Changing a nanobody at its interface with ribonuclease H

The target is bacterial ribonuclease H: MRTSEEQSAADAEQESPTRSVVIYTDGACSGNPGPGGWGAVLRYGEHDKELYGGEARTTNNRMELMAAIMALEALKRPLSVRLHTDSTYVRNGITSWIHGWKRSGWRTRDRKPVKNADLWQRLDAIAARHDIEWRWVRGHNGDAGNERADALACRGRDEARAG

The starting binder is a 124-residue nanobody: EVQLVESGGGVVQPGGSLRLSCAASGFTISDYVLYWYRQAAGIERELIASITFDGSTAYADSVKGRFTISRDNSENTMYLQMNSLRAEDTGLYYCVKQSGSIIGDVIRYSGLHWGQGTLVTVSS

Modelled complex:
């Protein structure tokens, strides 16, 4: 990892030569499909921003994708990002499947869209704007950020169920 | 009150062009990610273009190179320039905004706010 030699005074003042936005994400869903929610915590220095949302009829994988998408779309400018997720689905997509999907025009062999192609295309587009280091974490590992993102996701799911 | 009003739809021959407008009121368009969706013959709406806070854009592969999303912050209006139109571009086109509300120090997103749509027909 390389430190940029052209750091802004505001950004360099609070940390080592390169400061990243640290993002924690999580999704939750009761059923498949069913009420679901997503949550994200964004940290930049000592500043936190918390985001969440929900849908009455969705899946856990869609909520995991939504958490990453919404967190990245919330960033006001291109940034260095360290993004944490415990989703094996997101991990496999980012590290492996997406390359084939782009080559196939986001279609399966029977000409149907790849599952969740709408969200994958959205994630691919917004992720390209930022310099992202993906961190694959175990769920419920005791990290306060991961636990808070889980709580936000559950809140979104519960509100979507009630609503 | 948030409103999104699409206009500029119509009937056009294959290969032609149209420019859609989305006049927004009740919010500042540069404060949100905005989208164009379309719903063609079939049952599923398709995200075709998006524009972010700093003006960065993204496109579905089906329209890339032919469609251009843009905005004019002074007029609080988003546009979709559609060139080289094809029959498969026929559909109802929606201007779409993320909805959100502040609950203390937490931002709650409650889905999408949709315009009424404007119909585009590409007829041979």
């Amino acid at each position: 990892m390389r430190t940029s030699e052209e750091q802004s005074a505001a950004d360099a003042e609070q940390e080592s030569p390169t400061r990243s936005v640290v993002i924690y994400t999580d999704g939750a869903c009761s059923g498949n499909p069913g009420p679901g929610g997503w949550g994200a915590v964004l940290r930049y220095g000592e500043h936190d921003k918390e985001l969440y949302g929900g849908e009455a009829r969705t899946t856990n994988n869609r909520m995991e994708l939504m958490a990453a998408i919404m967190a990245l779309e919330a960033l006001k400018r291109p940034l260095s990002v360290r993004l944490h997720t415990d989703s094996t689905y997101v991990r496999n997509g980012i590290t492996s499947w997406i390359h084939g999907w782009k080559r196939s025009g986001w279609r399966t062999r029977d000409r149907k869209p790849v599952k969740n192609a709408d969200l994958w295309q959205r994630l691919d587009a917004i992720a390209a704007r930022h310099d992202i280091e993906w961190r694959w974490v175990r769920g419920h590992n005791g990290d306060a950020g991961n636990e808070r993102a889980d709580a936000l996701a559950c809140r979104g799911r519960d509100e979507a169920r009630a609503g | 009150e948030v409103q999104l009003v699409e206009s500029g739809g119509g009937v056009v021959q294959p290969g032609g062009s149209l420019r859609l407008s989305c006049a927004a009121s009740g919010f500042t368009i540069s404060d949100y990610v905005l989208y164009w969706y379309r719903q063609a013959a079939g049952i599923e709406r398709e995200l075709i273009a998006s524009i972010t806070f700093d003006g960065s854009t993204a496109y579905a592969d089906s329209v890339k190179g032919r469609f251009t999303i843009s905005r004019d912050n002074s007029e609080n209006t988003m546009y979709l320039q559609m060139n080289s139109l094809r029959a498969e571009d026929t559909g109802l086109y929606y201007c779409v905004k993320q909805s959100g509300s502040i609950i203390g120090d937490v931002i709650r997103y409650s889905g999408l706010h949709w315009g009424q749509g404007t119909l585009v027909t590409v007829s041979s």

The site spans target strand residues K49 to Y52, helical residues including M70, E73, R122 and R129, and a loop around K76. The nanobody's CDR3 loop pairs with the strand, backbone to backbone. Its CDR1 hydrogen bonds to target E73 and R122, and its CDR2 lies against target K76 and R129.

Numbering runs sequentially along each chain, with no antibody scheme. All structures and binding outcomes here are computational estimates, and none has been measured. Each mutant is compared with the parent sequence, meaning the best design up to that point.

What happens if we change R to K at position 108, in CDR3?

Prediction: The mutant outperforms the starting design in silico and becomes the parent sequence. Both arginine and lysine rest against target Y52 and form a salt bridge with target E159. Lysine's slimmer tip may fit more easily, but the contacts themselves do not explain the gain.

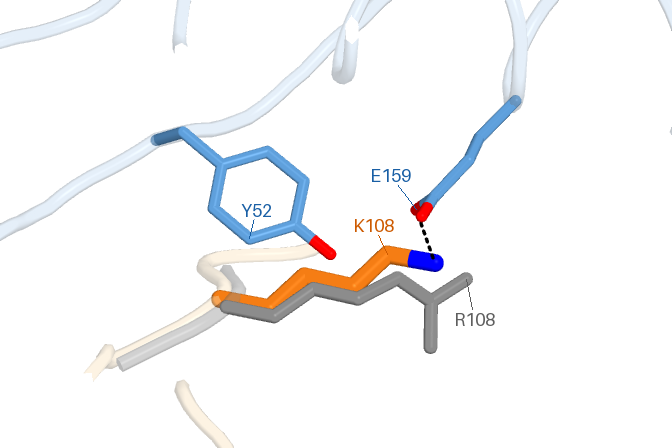
R to K at position 108 beside target Y52 and E159, with the old side chain gray, the new one orange and target residues blue. In every panel, a dashed line is a polar contact in that particular model; the description keeps to bonds found in a majority of the models.

How about D to Q at position 54, in CDR2?

Prediction: This mutant is far less likely to bind, by the model, so aspartate stays. Binder D54 forms a salt bridge with target R129, whereas the glutamine version cannot be placed reliably on the target. Glutamine is both neutral and longer, and either property could be responsible.

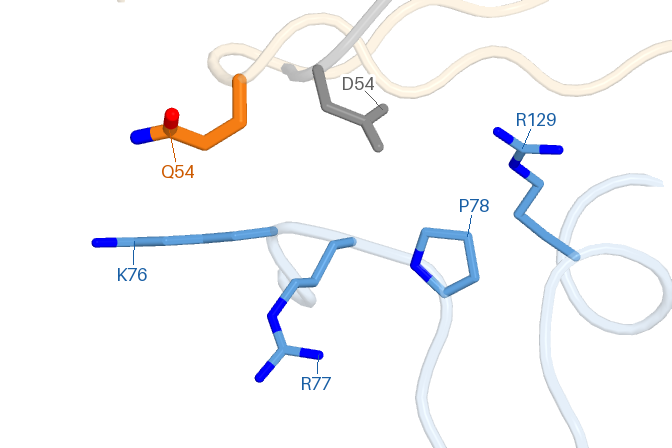
D to Q at position 54, near target K76, R77, P78 and R129.

What would you expect from T to L at position 52, also in CDR2?

Prediction: Expected affinity is about the same, and the change is not kept. Threonine touches and hydrogen bonds to target R129. Leucine has no hydroxyl and leans on target I126 instead, while binder F53 loses contact with target L75 and binder S56 with target R129. The new hydrophobic contact may roughly repay those losses.

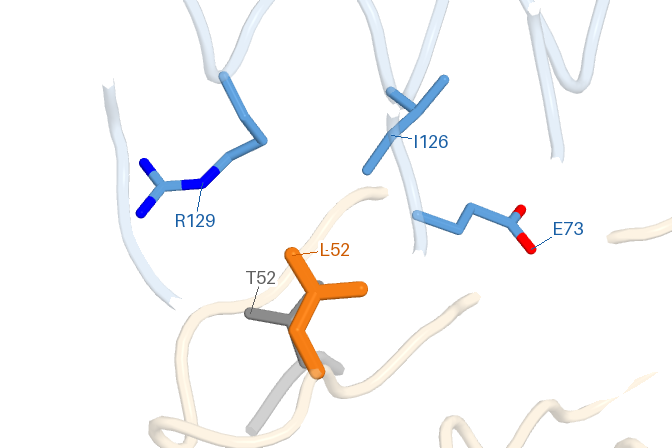
T to L at position 52, with target E73, I126 and R129.

What about D to G at position 54?

Prediction: The change is expected to enhance affinity greatly, and it enters the parent sequence. The salt bridge to target R129 disappears, and glycine only grazes target K76, but its neighbors find new partners. Binder T52 leaves target R129 to hydrogen bond with the backbone of target K76, and the backbone of binder T57 bonds to R129 instead. Binder Y35 also settles against target R122, although binder F53 loses target L75.

Having no side chain, glycine may let CDR2 take a shape that is worth more than the salt bridge.

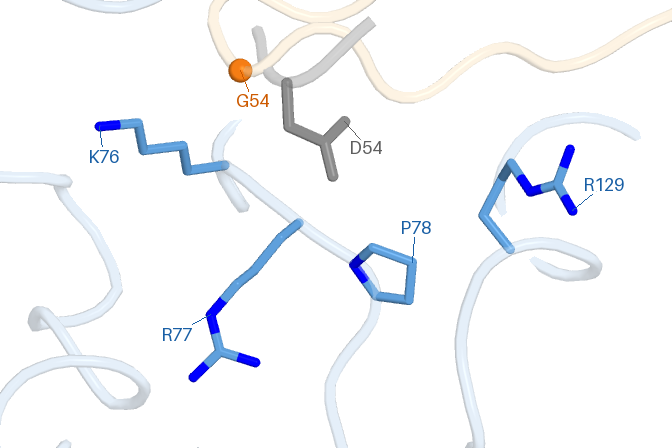
D to G at position 54, near target K76, R77, P78 and R129.

Suppose we combine F to W at position 53, in CDR2, with Q to V at position 98, in CDR3. What follows?

Prediction: The pair underperforms in silico and is dropped. Phenylalanine lies against target A74 and K76, while the larger tryptophan keeps K76 and trades A74 for target E6. At binder position 98, the short, nonpolar valine loses glutamine's hydrogen bond to target E73 and most of its contact with target M70. Binder D105 also ends up near target E5, a like charge. We cannot assign the loss to either change alone.

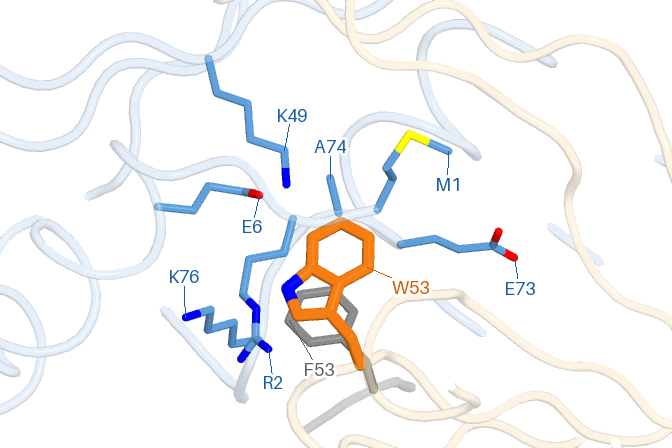
F to W at position 53, with target residues including E6, A74 and K76.

And if F to L at position 53 comes with Y to F at position 109, in CDR3?

Prediction: The mutant is about as likely to bind, by the model, and the parent sequence stands. Leucine keeps contact with target K76 but gives up A74. Like tyrosine, binder F109 nestles against target W38, L51 and M70 and pairs its backbone with target Y52, which suggests the hydroxyl is dispensable. New hydrogen bonds, from binder S56 to target R129 and between the backbones of binder D105 and target E50, bring no net gain.

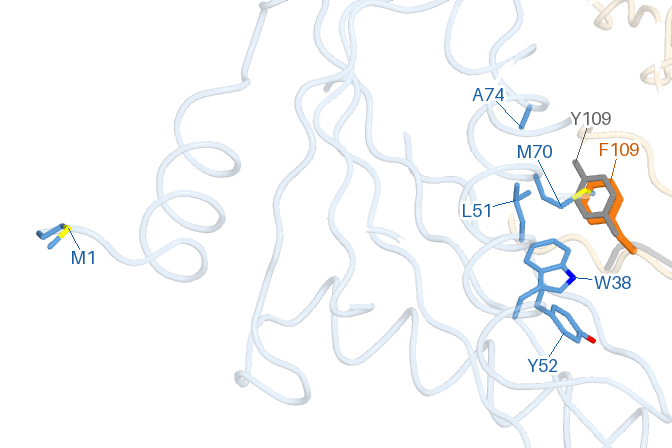
Y to F at position 109, with target residues including W38, L51, Y52 and M70.

What does D to G at position 105, in CDR3, do?

Prediction: Performance in silico is essentially level, so D105 remains. The aspartate only brushes target E50, and glycine makes no lasting contact. This side chain seems to contribute little to the interface.

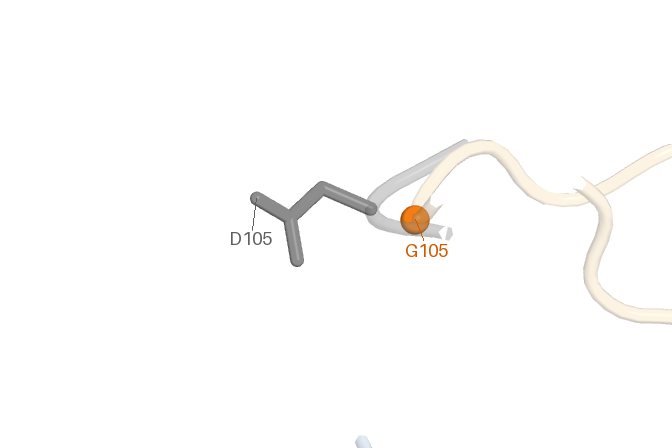
D to G at position 105, with no target residue close enough to draw.

How does the binder respond to G to A at position 54?

Prediction: A large reduction in affinity is expected, and glycine is retained. Both residues only skim target K76, but with alanine, binder T52 loses its hydrogen bond to the K76 backbone. Taken with the aspartate and glutamine results, this suggests a turn that fits best with glycine's backbone freedom, where even a methyl group interferes.

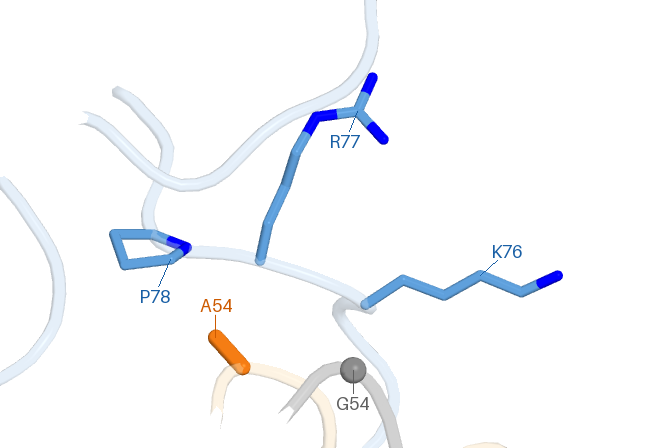
G to A at position 54, beside target K76, R77 and P78.

Turning to CDR1, what comes of V to K at position 33?

Prediction: By the model, binding becomes far less likely, and valine stays. Valine sits against target E73, so a salt bridge from lysine might seem natural, yet the mutant has no dependable bound arrangement. Perhaps a long, charged side chain cannot fit where the compact one does, even with an opposite charge nearby.

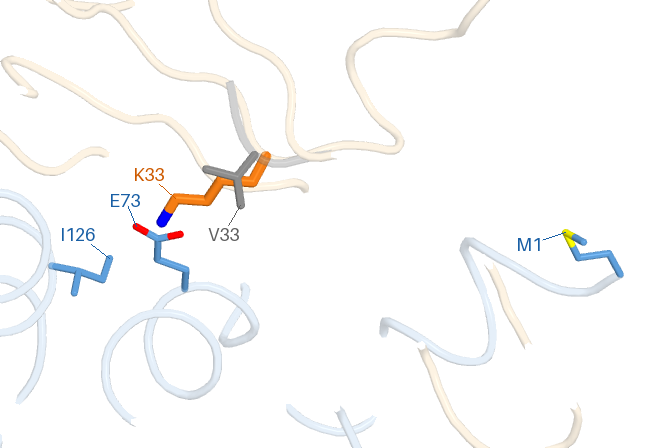
V to K at position 33, with target M1, E73 and I126.

What if we change K to D at position 108?

Prediction: This mutant underperforms heavily in silico and is set aside. Lysine lies along target Y52 and pairs with target E159, while with aspartate the model cannot settle on a complex. Arginine and lysine both offer length and positive charge, whereas a short acid probably covers less of Y52 and repels E159.

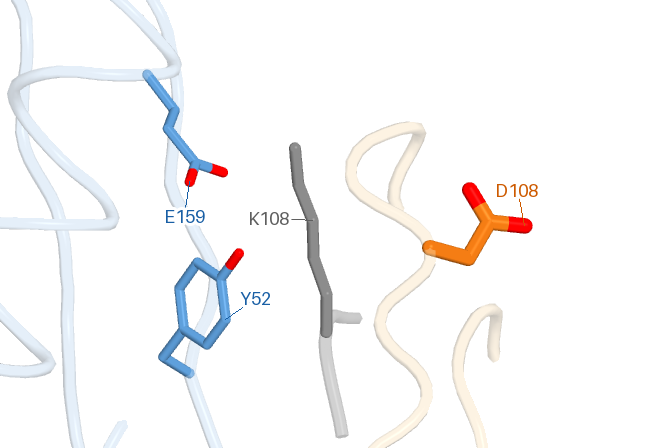
K to D at position 108, laid onto the parent sequence's pose beside target Y52 and E159.

Now take I to D at position 102 together with K to R at position 108, both in CDR3. How do they fare?

Prediction: Together they are expected to reduce affinity sharply, and neither is kept. Neither residue at binder position 102 holds a steady target contact, and arginine preserves lysine's contacts with target Y52 and E159. Yet the nanobody shifts, losing the bond from its T52 to the target K76 backbone and the contact of its A58 with target R129. Arginine has already ranked below lysine, and the new acid may disturb CDR3, but their shares cannot be separated.

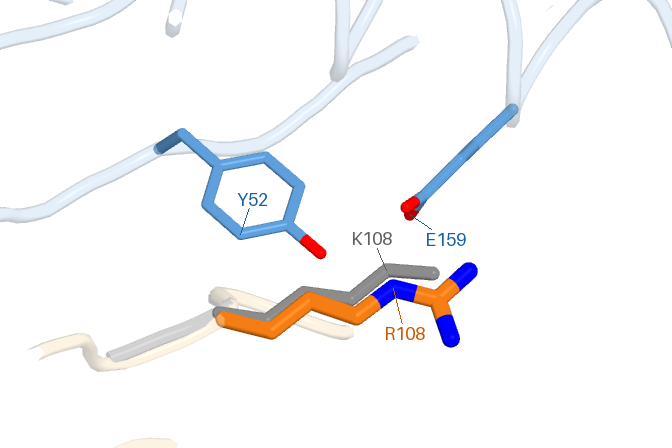
K to R at position 108, with target Y52 and E159.

Back in CDR2, what is the effect of S to K at position 56?

Prediction: The mutant is much less likely to bind, by the model, so serine remains. Serine lightly touches target K76, P78 and R129, and lysine yields no trustworthy placement. A plausible reading is that a long, positive side chain is crowded and repelled in this already basic patch.

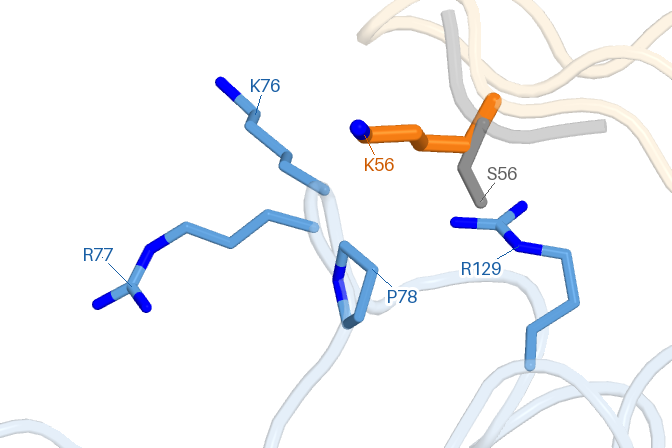
S to K at position 56, near target K76, R77, P78 and R129.

Where does S to G at position 99, in CDR3, leave us?

Prediction: It underperforms by a wide margin in silico and is not carried forward. Neither residue makes sustained contact with the target, so the contacts offer no explanation. Serine might support the shape of CDR3, which glycine could loosen.

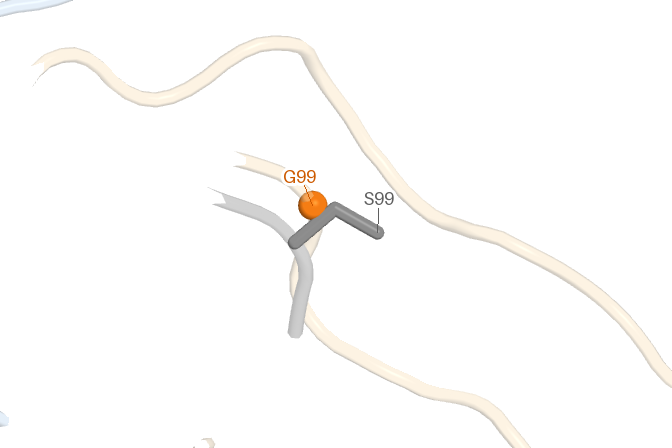
S to G at position 99, with no target residue near enough to show.

What would you guess for Y to W at position 109?

Prediction: Expected affinity falls steeply, and tyrosine stays. Tryptophan keeps the backbone bond to target Y52 and the contacts with target W38 and M70, but exchanges target L51 for M66. Binder S56 gains a hydrogen bond to target R129, while binder T52 loses its bond to the target K76 backbone. Since phenylalanine appears tolerated, this patch may suit a single ring, with a larger one displacing the binder.

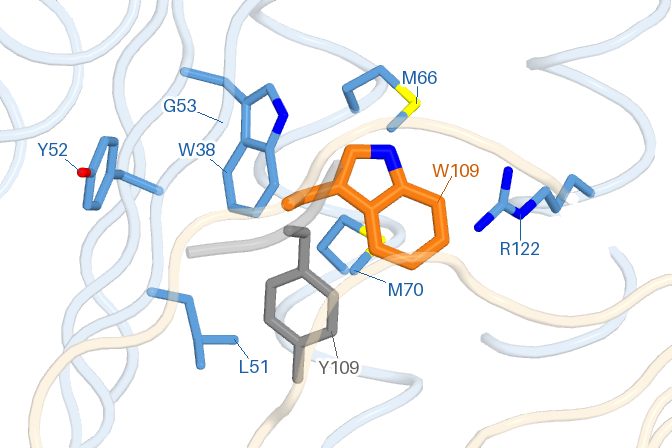
Y to W at position 109, with target residues including W38, L51, M66 and M70.

What happens when T to S at position 57, in CDR2, joins I to V at position 107, in CDR3?

Prediction: This mutant is more likely to bind, by the model, and both changes pass into the parent sequence. Each removes a methyl group and preserves the local contacts. The backbone of binder S57 still bonds to target R129, and binder V107 still touches target L51 and pairs with the backbone of target E50 and Y52.

Nearby, the backbones of binder I102 and G104 gain hydrogen bonds to target K49, and binder D105 pairs its backbone with target E50, although binder Q98 loses its bond to target E73. Less bulk may let CDR3 lie closer along the strand, but neither change can be credited alone.

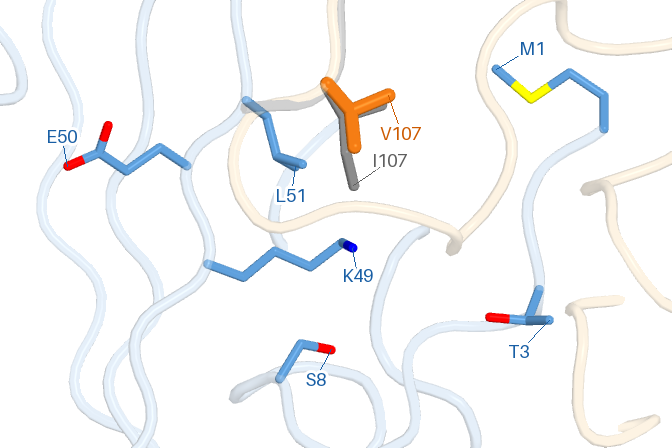
I to V at position 107, with target residues including K49, E50 and L51.

How about T to I at position 52, in CDR2, with V to R at position 106, in CDR3?

Prediction: The pair is expected to reduce affinity greatly and is not adopted. Isoleucine cannot make threonine's hydrogen bond to the target K76 backbone and only brushes that region. Arginine keeps valine's contacts with target E50 and Y52, reaches target L152 and adds a salt bridge to E50, but it also approaches the positive target residues R148 and R155. Binder I102 and G104 lose their bonds to target K49, while binder Q98 regains its bond to target E73. Lost bonds and repulsion probably outweigh the additions, though either change could dominate.

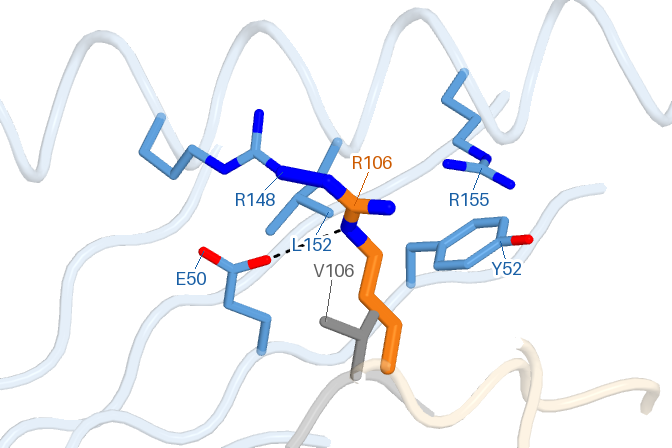
V to R at position 106, with target E50, Y52, R148, L152 and R155.

The best design overall far outperforms the start in silico. It carries D to G at position 54, T to S at position 57, I to V at position 107 and R to K at position 108.

Its sequence is: EVQLVESGGGVVQPGGSLRLSCAASGFTISDYVLYWYRQAAGIERELIASITFGGSSAYADSVKGRFTISRDNSENTMYLQMNSLRAEDTGLYYCVKQSGSIIGDVVKYSGLHWGQGTLVTVSS

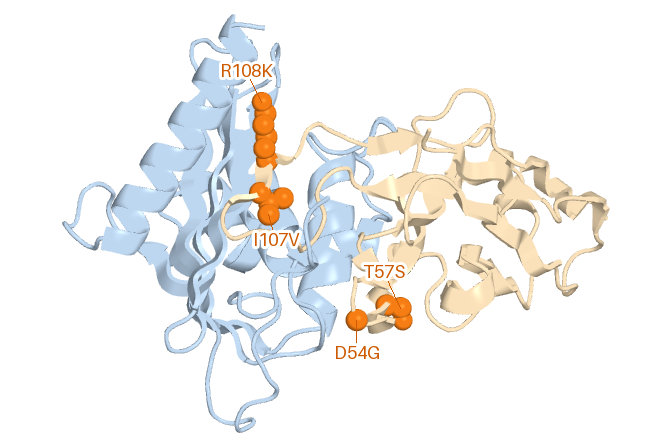
The whole final complex, with the target pale blue, the binder pale orange and side chains that differ from the start as orange spheres.

So what does this target want from a binder? The predictions favor a CDR3 that runs along the target strand from K49 to Y52, held by backbone hydrogen bonds from binder positions 102, 104, 105, 107 and 109. They favor compact hydrophobic residues at 106 and 107, lysine at 108 facing target E159, and a single aromatic ring at 109 against target W38, L51 and M70.

In CDR2, they favor glycine at 54, accompanied by a threonine hydroxyl at 52 for the target K76 backbone, a hydrophobic residue at 53 and small residues at 56 and 57. Binder V33 and Y35 meet target E73, Y35 also bonds to target R122, and binder Q98 rests on target M70.

The predictions argue against lysine at binder positions 33 and 56, a side chain at 54, glycine at 99, aspartate at 108 and tryptophan at 109. On this surface, they seem to reward loops that fit closely and make backbone hydrogen bonds more than they reward added bulk or charge.